# Mutating a nanobody against a molybdopterin synthase sulfur carrier subunit

The target is the molybdopterin synthase sulfur carrier subunit from Coprothermobacter.

Target sequence: MLVNVLYFGHLREATSKEKETLEVSSEATLGTLIELLEQKYGPEYRRAMDAIRGLRILIDGRDSSILGGTDASLKEGCTVVFLPPIAGG

Starting nanobody, numbered sequentially along the chain: QVQLVESGGGLVQAGGSLRLSCAASGRTSSLFRMGWFRQAPGKEREFVAAIGLGLGIAYYADSVKGRFTISRDNAKNTVYLQMNSLKPEDTAVYYCAALEYYMGGGLTEEGFPYWGQGTQVTVSS

Computed backbone of the complex, before any changes:
Amino acid sequence: MLVNVLYFGHLREATSKEKETLEVSSEATLGTLIELLEQKYGPEYRRAMDAIRGLRILIDGRDSSILGGTDASLKEGCTVVFLPPIAGG
Amino acid sequence: QVQLVESGGGLVQAGGSLRLSCAASGRTSSLFRMGWFRQAPGKEREFVAAIGLGLGIAYYADSVKGRFTISRDNAKNTVYLQMNSLKPEDTAVYYCAALEYYMGGGLTEEGFPYWGQGTQVTVSS
């Protein structure tokens, strides 16, 4: 299935992209997607992720924490946003 | 809240093997990576191995590559560290650690918010 990913902040630098579309398994979860991205982009991506504190990950505009976190199922054509914290909350 | 409980430590002769287990309980659905650190007497805690809970991608410190294998059982929320060809230098308290998916992908001590109490591994010469 196809999923869309949006990057912000240092993740744009680590991936050299603002967004991309990825093909993932039909059984993919948020956890499998994040590991796939670590494999695709390597140490630079992992270092960028390590530098972020308070990262939020949204699936179709909803906080992944209310959708099952790491186990949250992905759907065909969904959008996953890696949203670093912003001042003023 | 996440609780981590290690088991499987003990005394073994050099060249021997041990298998450590770490069972996670509580709010485990947000866990993304679990791993092992160790602290020898008089030394700082150091990274040993970690495994991702999505695809199962493993990471190892150079000092243990080829001798240790990390694995997981998703159904049991448990990770294992198979330690082969043990050396006296592997003697340490081994700590299980876990991080959540939104905390970045760290492999450093500072990146892991959840820790077990540790299990002693002693390798005699």

All structures and outcomes here are computational predictions about the interface, not measurements.

## 1. L99R/Y101F

With L99R/Y101F, computed binding goes down, so the starting nanobody remains the baseline. In the binder's CDR3, Tyr101 lies against target Leu30, Ile34 and Ile57 and hydrogen-bonds to target Ser64 and the Ser65 backbone. Phenylalanine keeps the hydrophobic contacts but lacks the hydroxyl for those bonds. Binder Arg99, replacing a leucine with no lasting contact, only grazes target Asp50. Either mutation could be responsible.

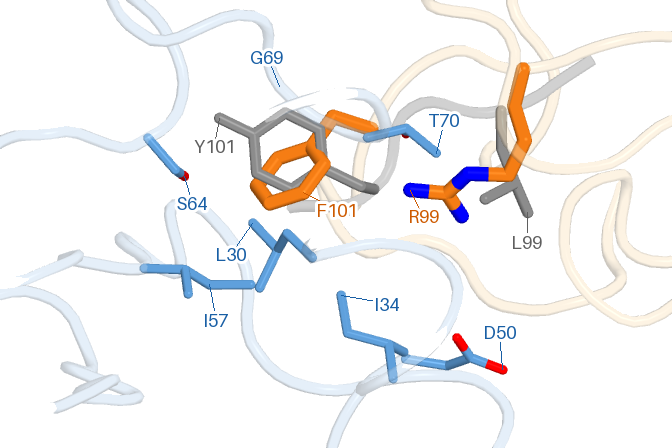
Y101F and L99R near target Ile34, Asp50 and Ser64, with old side chains gray, new ones orange and target residues blue. Each close-up shows one of several predicted models, with close polar atoms joined by dashes; the description keeps to bonds found in a majority of the models.

## 2. Y101R

Y101R makes the modelled interface deteriorate sharply and is discarded. The tyrosine's packing and hydrogen bonds give way to an arginine that cannot be placed reliably. A charged side chain probably suits this largely hydrophobic patch poorly.

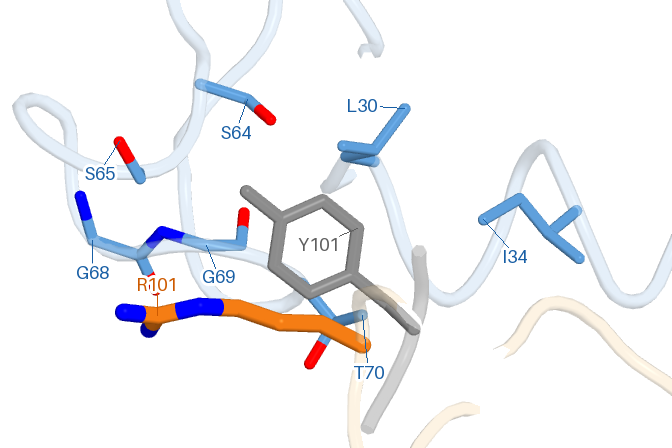
Y101R near target Leu30, Ile34, Ser64 and Ser65.

## 3. G54H/Y101F/Y102P

Computed binding goes up with G54H/Y101F/Y102P, which becomes the baseline. In CDR2, His54 keeps glycine's backbone hydrogen bond to target Glu35, while its ring bonds to target Thr29 and rests against Gly31, Thr70 and Asp71. In CDR3, Phe101 gives up the bonds to the target serines, and Pro102 loses tyrosine's contact with target Leu55. The histidine plausibly outweighs these losses, although no variant isolates it.

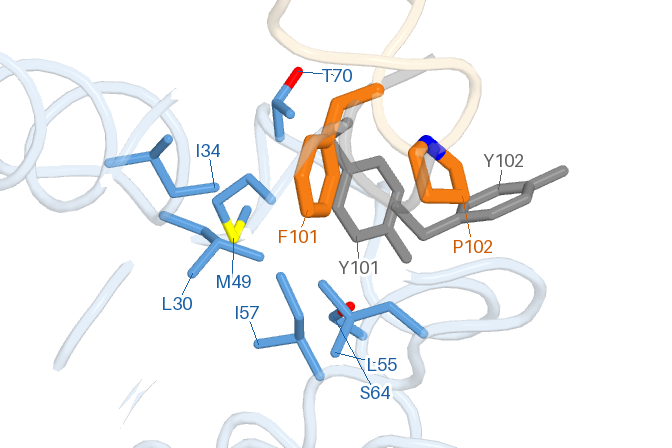
Y101F and Y102P near target Leu55, Ile57, Ser64 and Thr70.

## 4. L55A

The modelled interface improves with L55A, and the mutation is kept. In CDR2, Ala55 retains leucine's packing against target Thr32 and Glu35 and its backbone bond to Glu35. It no longer reaches target Leu36, which binder Ile57 now contacts. The smaller side chain may let the loop settle more comfortably against the helix.

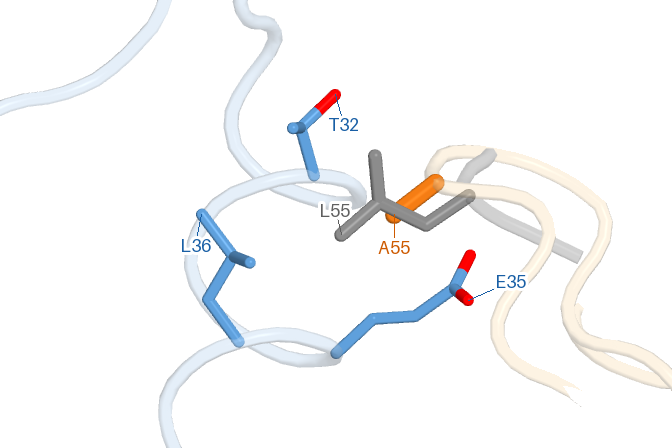
L55A beside target Thr32, Glu35 and Leu36.

## 5. S29G/G52S/G106E

S29G/G52S/G106E sends computed binding far down, leaving the baseline unchanged. Binder position 29 brushes target Asp71 before and after. Where glycines made only glancing contact, binder Ser52 hydrogen-bonds to target Glu35 and binder Glu106 forms a salt bridge with target Arg47. However, binder Gly56 and Ile57 lose their backbone bonds to Glu35, and binder Arg33 approaches the like charge of target Arg46. These costs seem to exceed the gains.

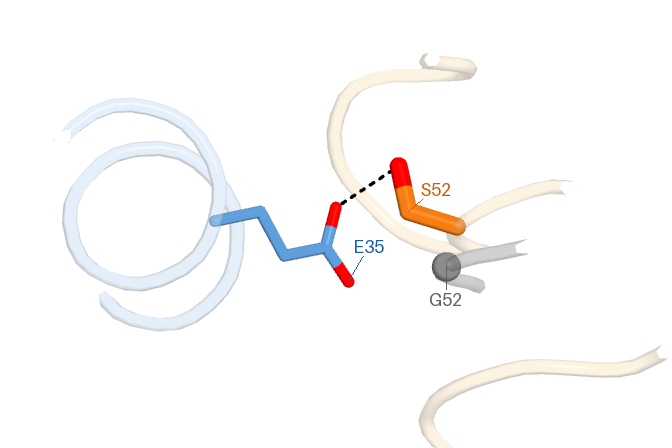
G52S beside target Glu35.

## 6. F32Y/M103G/L107F

F32Y/M103G/L107F improves the modelled interface and is carried forward. In CDR1, Tyr32 preserves phenylalanine's packing along the target helix and adds hydrogen bonds to target Glu38 and the Glu35 backbone. In CDR3, Phe107 lies against target Arg46, where leucine had no stable contact, and Gly103 skims target Asp50 as methionine did. Binder Pro102 takes over from Phe101 against target Ile34 and Thr70. The new hydroxyl is an appealing explanation, but the mutations are tested together.

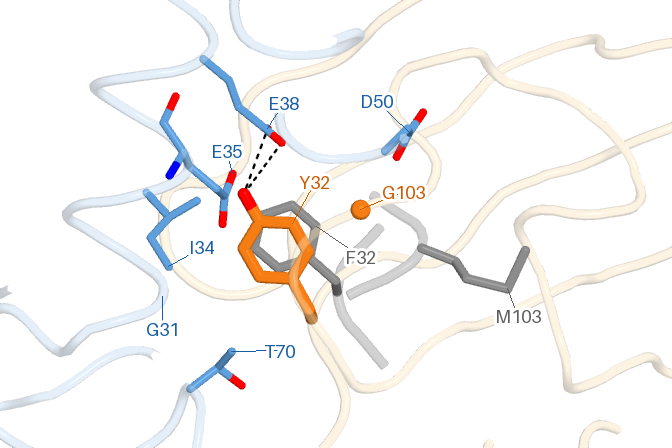
F32Y and M103G near target Ile34, Glu35, Glu38 and Asp50.

## 7. Y32F/Y59F/F101Y

Under Y32F/Y59F/F101Y, computed binding goes down and the baseline stands. Binder Phe32 loses the hydrogen bonds to target Glu35 and Glu38, while Phe59 in CDR2 meets target Arg46 as tyrosine did. Binder Tyr101 regains packing and a bond to target Ser64. This suggests that a hydroxyl is worth more at position 32 than at 101, although position 59 may also contribute.

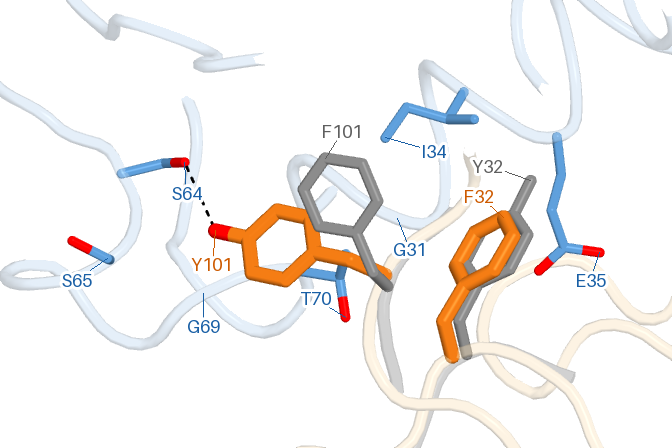
Y32F and F101Y near target Ile34, Glu35, Ser64 and Thr70.

## 8. F107L

F107L leaves computed binding about the same, and the baseline keeps Phe107. Either side chain rests against target Arg46, so an aromatic ring appears unnecessary here. By inference, L107F is unlikely to be the main source of the gain in variant 6.

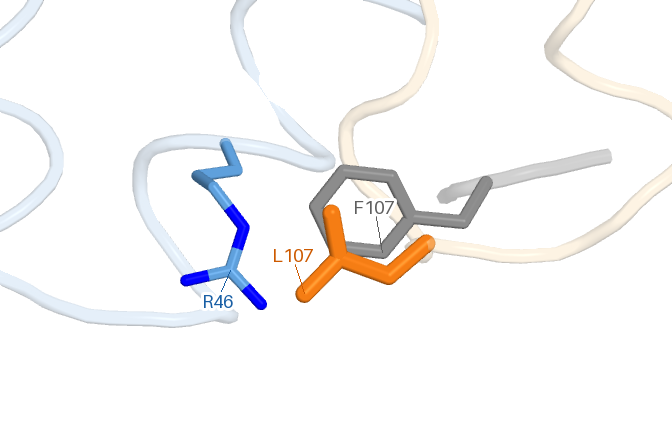
F107L beside target Arg46.

## 9. G104T/G105A/F107S

The modelled interface deteriorates greatly with G104T/G105A/F107S, which is dropped. In the baseline, the backbones of binder Gly104 and Gly105 bond to target Asp50, and Gly105 also bonds to target Arg46. These bonds disappear as the binder shifts: Thr104 bonds to target Arg53 instead, while binder Ala105 and Ser107 make only marginal contact. Glycine may permit a CDR3 conformation that larger residues disfavor, and the lost packing at 107 may add to the cost.

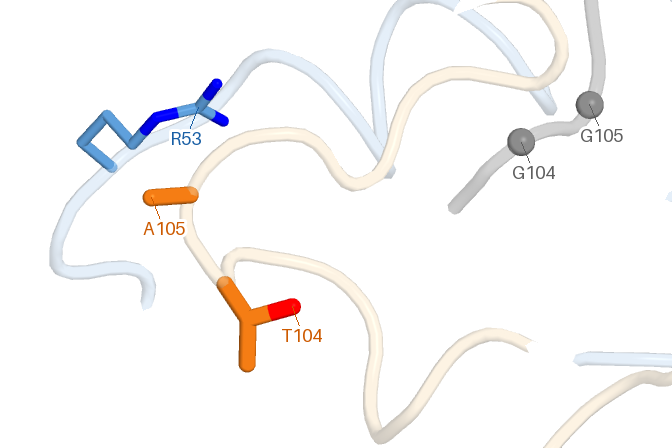
G104T and G105A near target Arg53, with the old binder laid onto the new pose.

## 10. A55D/G56N

A55D/G56N drives computed binding steeply down and is not kept. Binder Ala55 and Gly56 both make backbone bonds to target Glu35, whereas neither replacement holds a contact. The binder shifts, and its Tyr32 loses part of its hold on the helix. Aspartate may be repelled by Glu35, and asparagine may distort the turn around it.

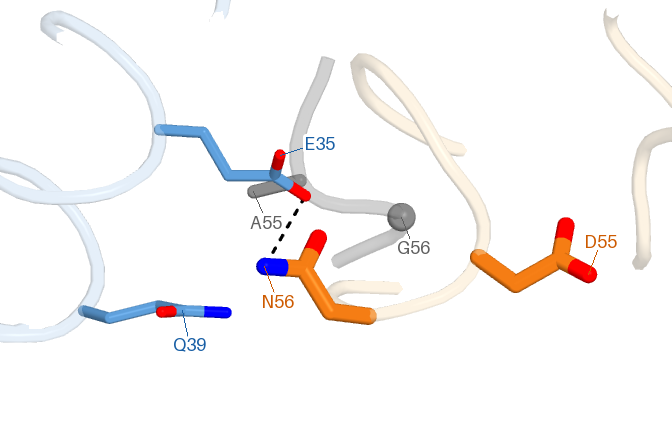
A55D and G56N near target Glu35 and Gln39, with the old binder laid onto the new pose.

## 11. Y59H/F101I/P102L

With Y59H/F101I/P102L, the modelled interface deteriorates severely, so the baseline is retained. Binder His59 loses tyrosine's packing against target Arg46, and binder Leu102 loses proline's against target Ile34 and Thr70, although Ile101 takes up the latter contacts. Binder Gly104 and Phe107 also release target Asp50 and Arg46, respectively, suggesting a disturbance that spreads along CDR3.

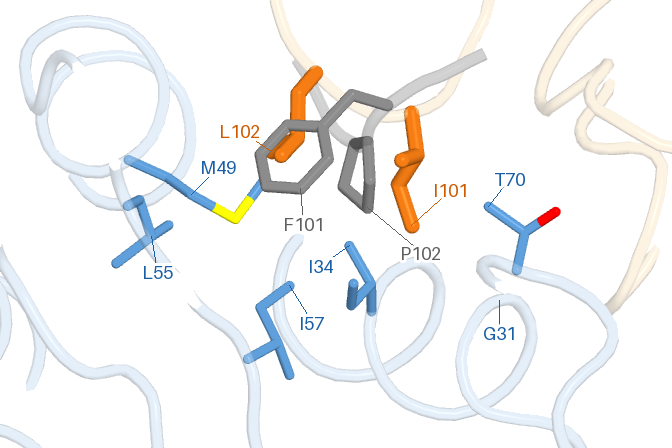
F101I and P102L near target Ile34, Met49, Leu55 and Thr70.

## 12. A55G/G104L

Computed binding goes far down with A55G/G104L, and both mutations are discarded. Binder Gly55 loses alanine's packing and backbone bond, scarcely reaching target Glu35. The backbone of binder Leu104 bonds to target Arg53 instead of Asp50, echoing variant 9. Position 55 may need its methyl group, position 104 may need glycine, or both.

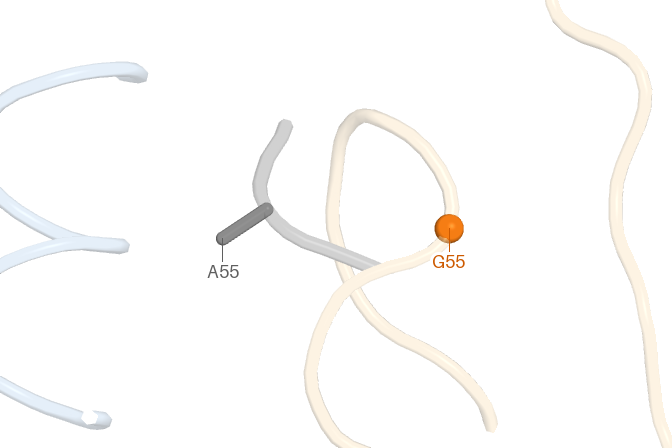
A55G, with the old binder laid onto the new pose and no target residue close enough to draw.

## 13. I57V

I57V brings computed binding down, so isoleucine stays. Binder Val57 keeps the backbone bond to target Glu35 and the packing against Glu35 and Gln39, but falls short of target Leu36. Isoleucine's extra carbon probably supplies a useful hydrophobic contact.

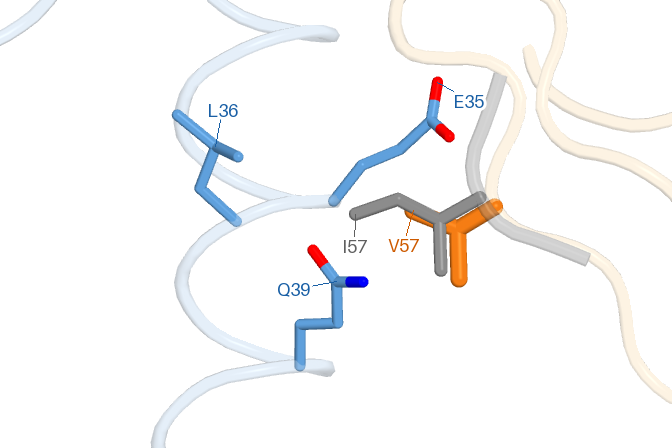
I57V beside target Glu35, Leu36 and Gln39.

## 14. L53H/G106S

The modelled interface improves with L53H/G106S, the new baseline. Binder Ser106 keeps glycine's backbone bond to target Asp50 and adds one through its hydroxyl, a good partner for a carboxylate. In CDR2, His53 makes the same backbone bond to target Glu35 as leucine, while Ser30 in CDR1 gains a bond to target Asp71. The added bonds may explain the gain, but neither mutation is tested alone.

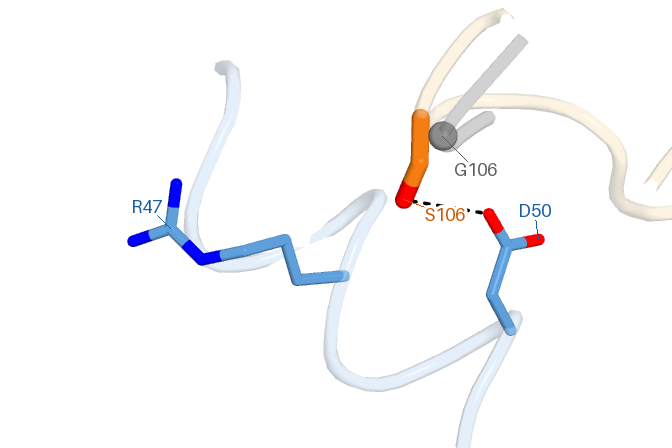
G106S near target Arg47 and Asp50.

## 15. R33M/I57T/G103F

R33M/I57T/G103F takes computed binding sharply down and is set aside. Methionine cannot reproduce the salt bridge between binder Arg33 and target Glu38. Binder Thr57 adds a hydrogen bond to target Glu35 but, like valine, misses target Leu36. Binder Phe103 adds bulk while remaining as peripheral as glycine. The lost charge pair and packing are the likely costs.

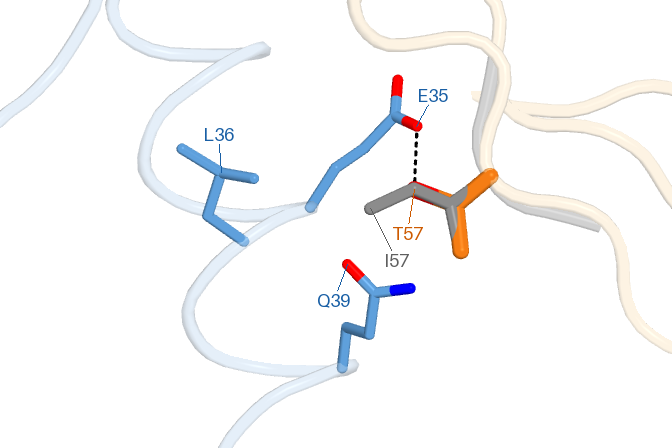
I57T beside target Glu35, Leu36 and Gln39.

## 16. S30N/R33G

With S30N/R33G, the modelled interface deteriorates greatly, and the baseline holds. Binder Asn30 loses serine's bond to target Asp71, binder Gly33 loses the salt bridge to target Glu38, and the nanobody changes position. Both variants that remove Arg33 fare badly, which suggests its importance without isolating it.

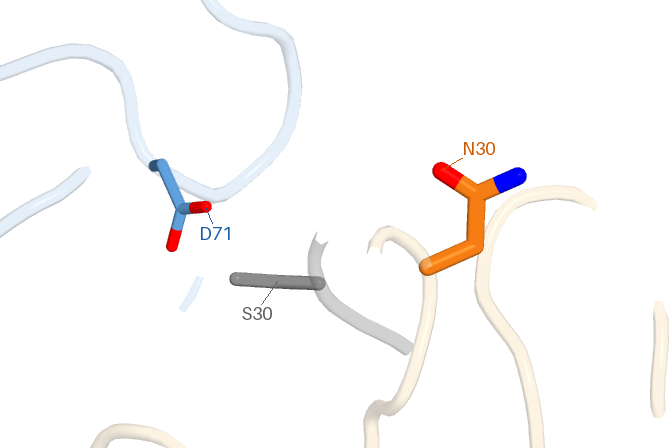
S30N near target Asp71.

## What the target wants from a binder

The best design is variant 14, whose computed binding is far above that of the starting nanobody. It carries F32Y/L53H/G54H/L55A/Y101F/Y102P/M103G/G106S/L107F, and its interface is predicted with confidence.

Final sequence: QVQLVESGGGLVQAGGSLRLSCAASGRTSSLYRMGWFRQAPGKEREFVAAIGHHAGIAYYADSVKGRFTISRDNAKNTVYLQMNSLKPEDTAVYYCAALEFPGGGSFTEEGFPYWGQGTQVTVSS

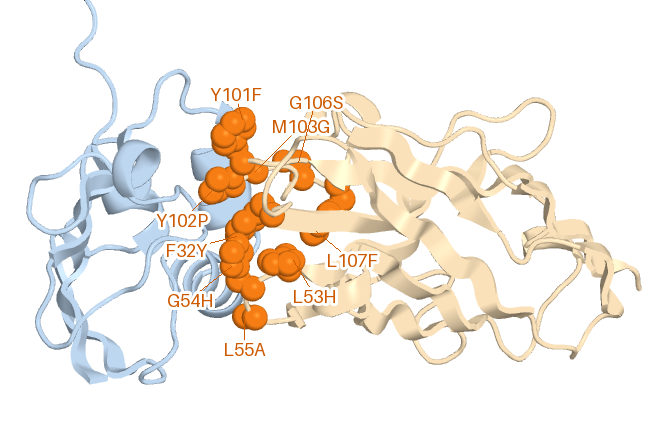
The final complex, with the target pale blue, the binder pale orange and side chains that differ from the start as orange spheres.

The predictions favor a CDR2 whose backbone, from positions 53 to 57, hydrogen-bonds to target Glu35. Its preferred side chains are a polar ring at 54 reaching target Thr29 and Thr70, a small alanine at 55, and an isoleucine at 57 long enough to meet target Leu36. In CDR1, they favor Tyr32 and a positive Arg33 facing target Glu38, with Ser30 bonding to target Asp71.

In CDR3, the favored arrangement places Pro102 against target Ile34 and Thr70, and Gly104, Gly105 and Ser106 around target Asp50. Binder Tyr59 and either phenylalanine or leucine at 107 cover target Arg46.

The predictions disfavor arginine at binder position 101 and a shorter side chain at 57. Less certainly, because the evidence comes from combined mutations, they also disfavor an acid at 55, removal of Arg33, larger residues at 104 and 105, and new side-chain bonds gained at the expense of the backbone bonds to target Glu35.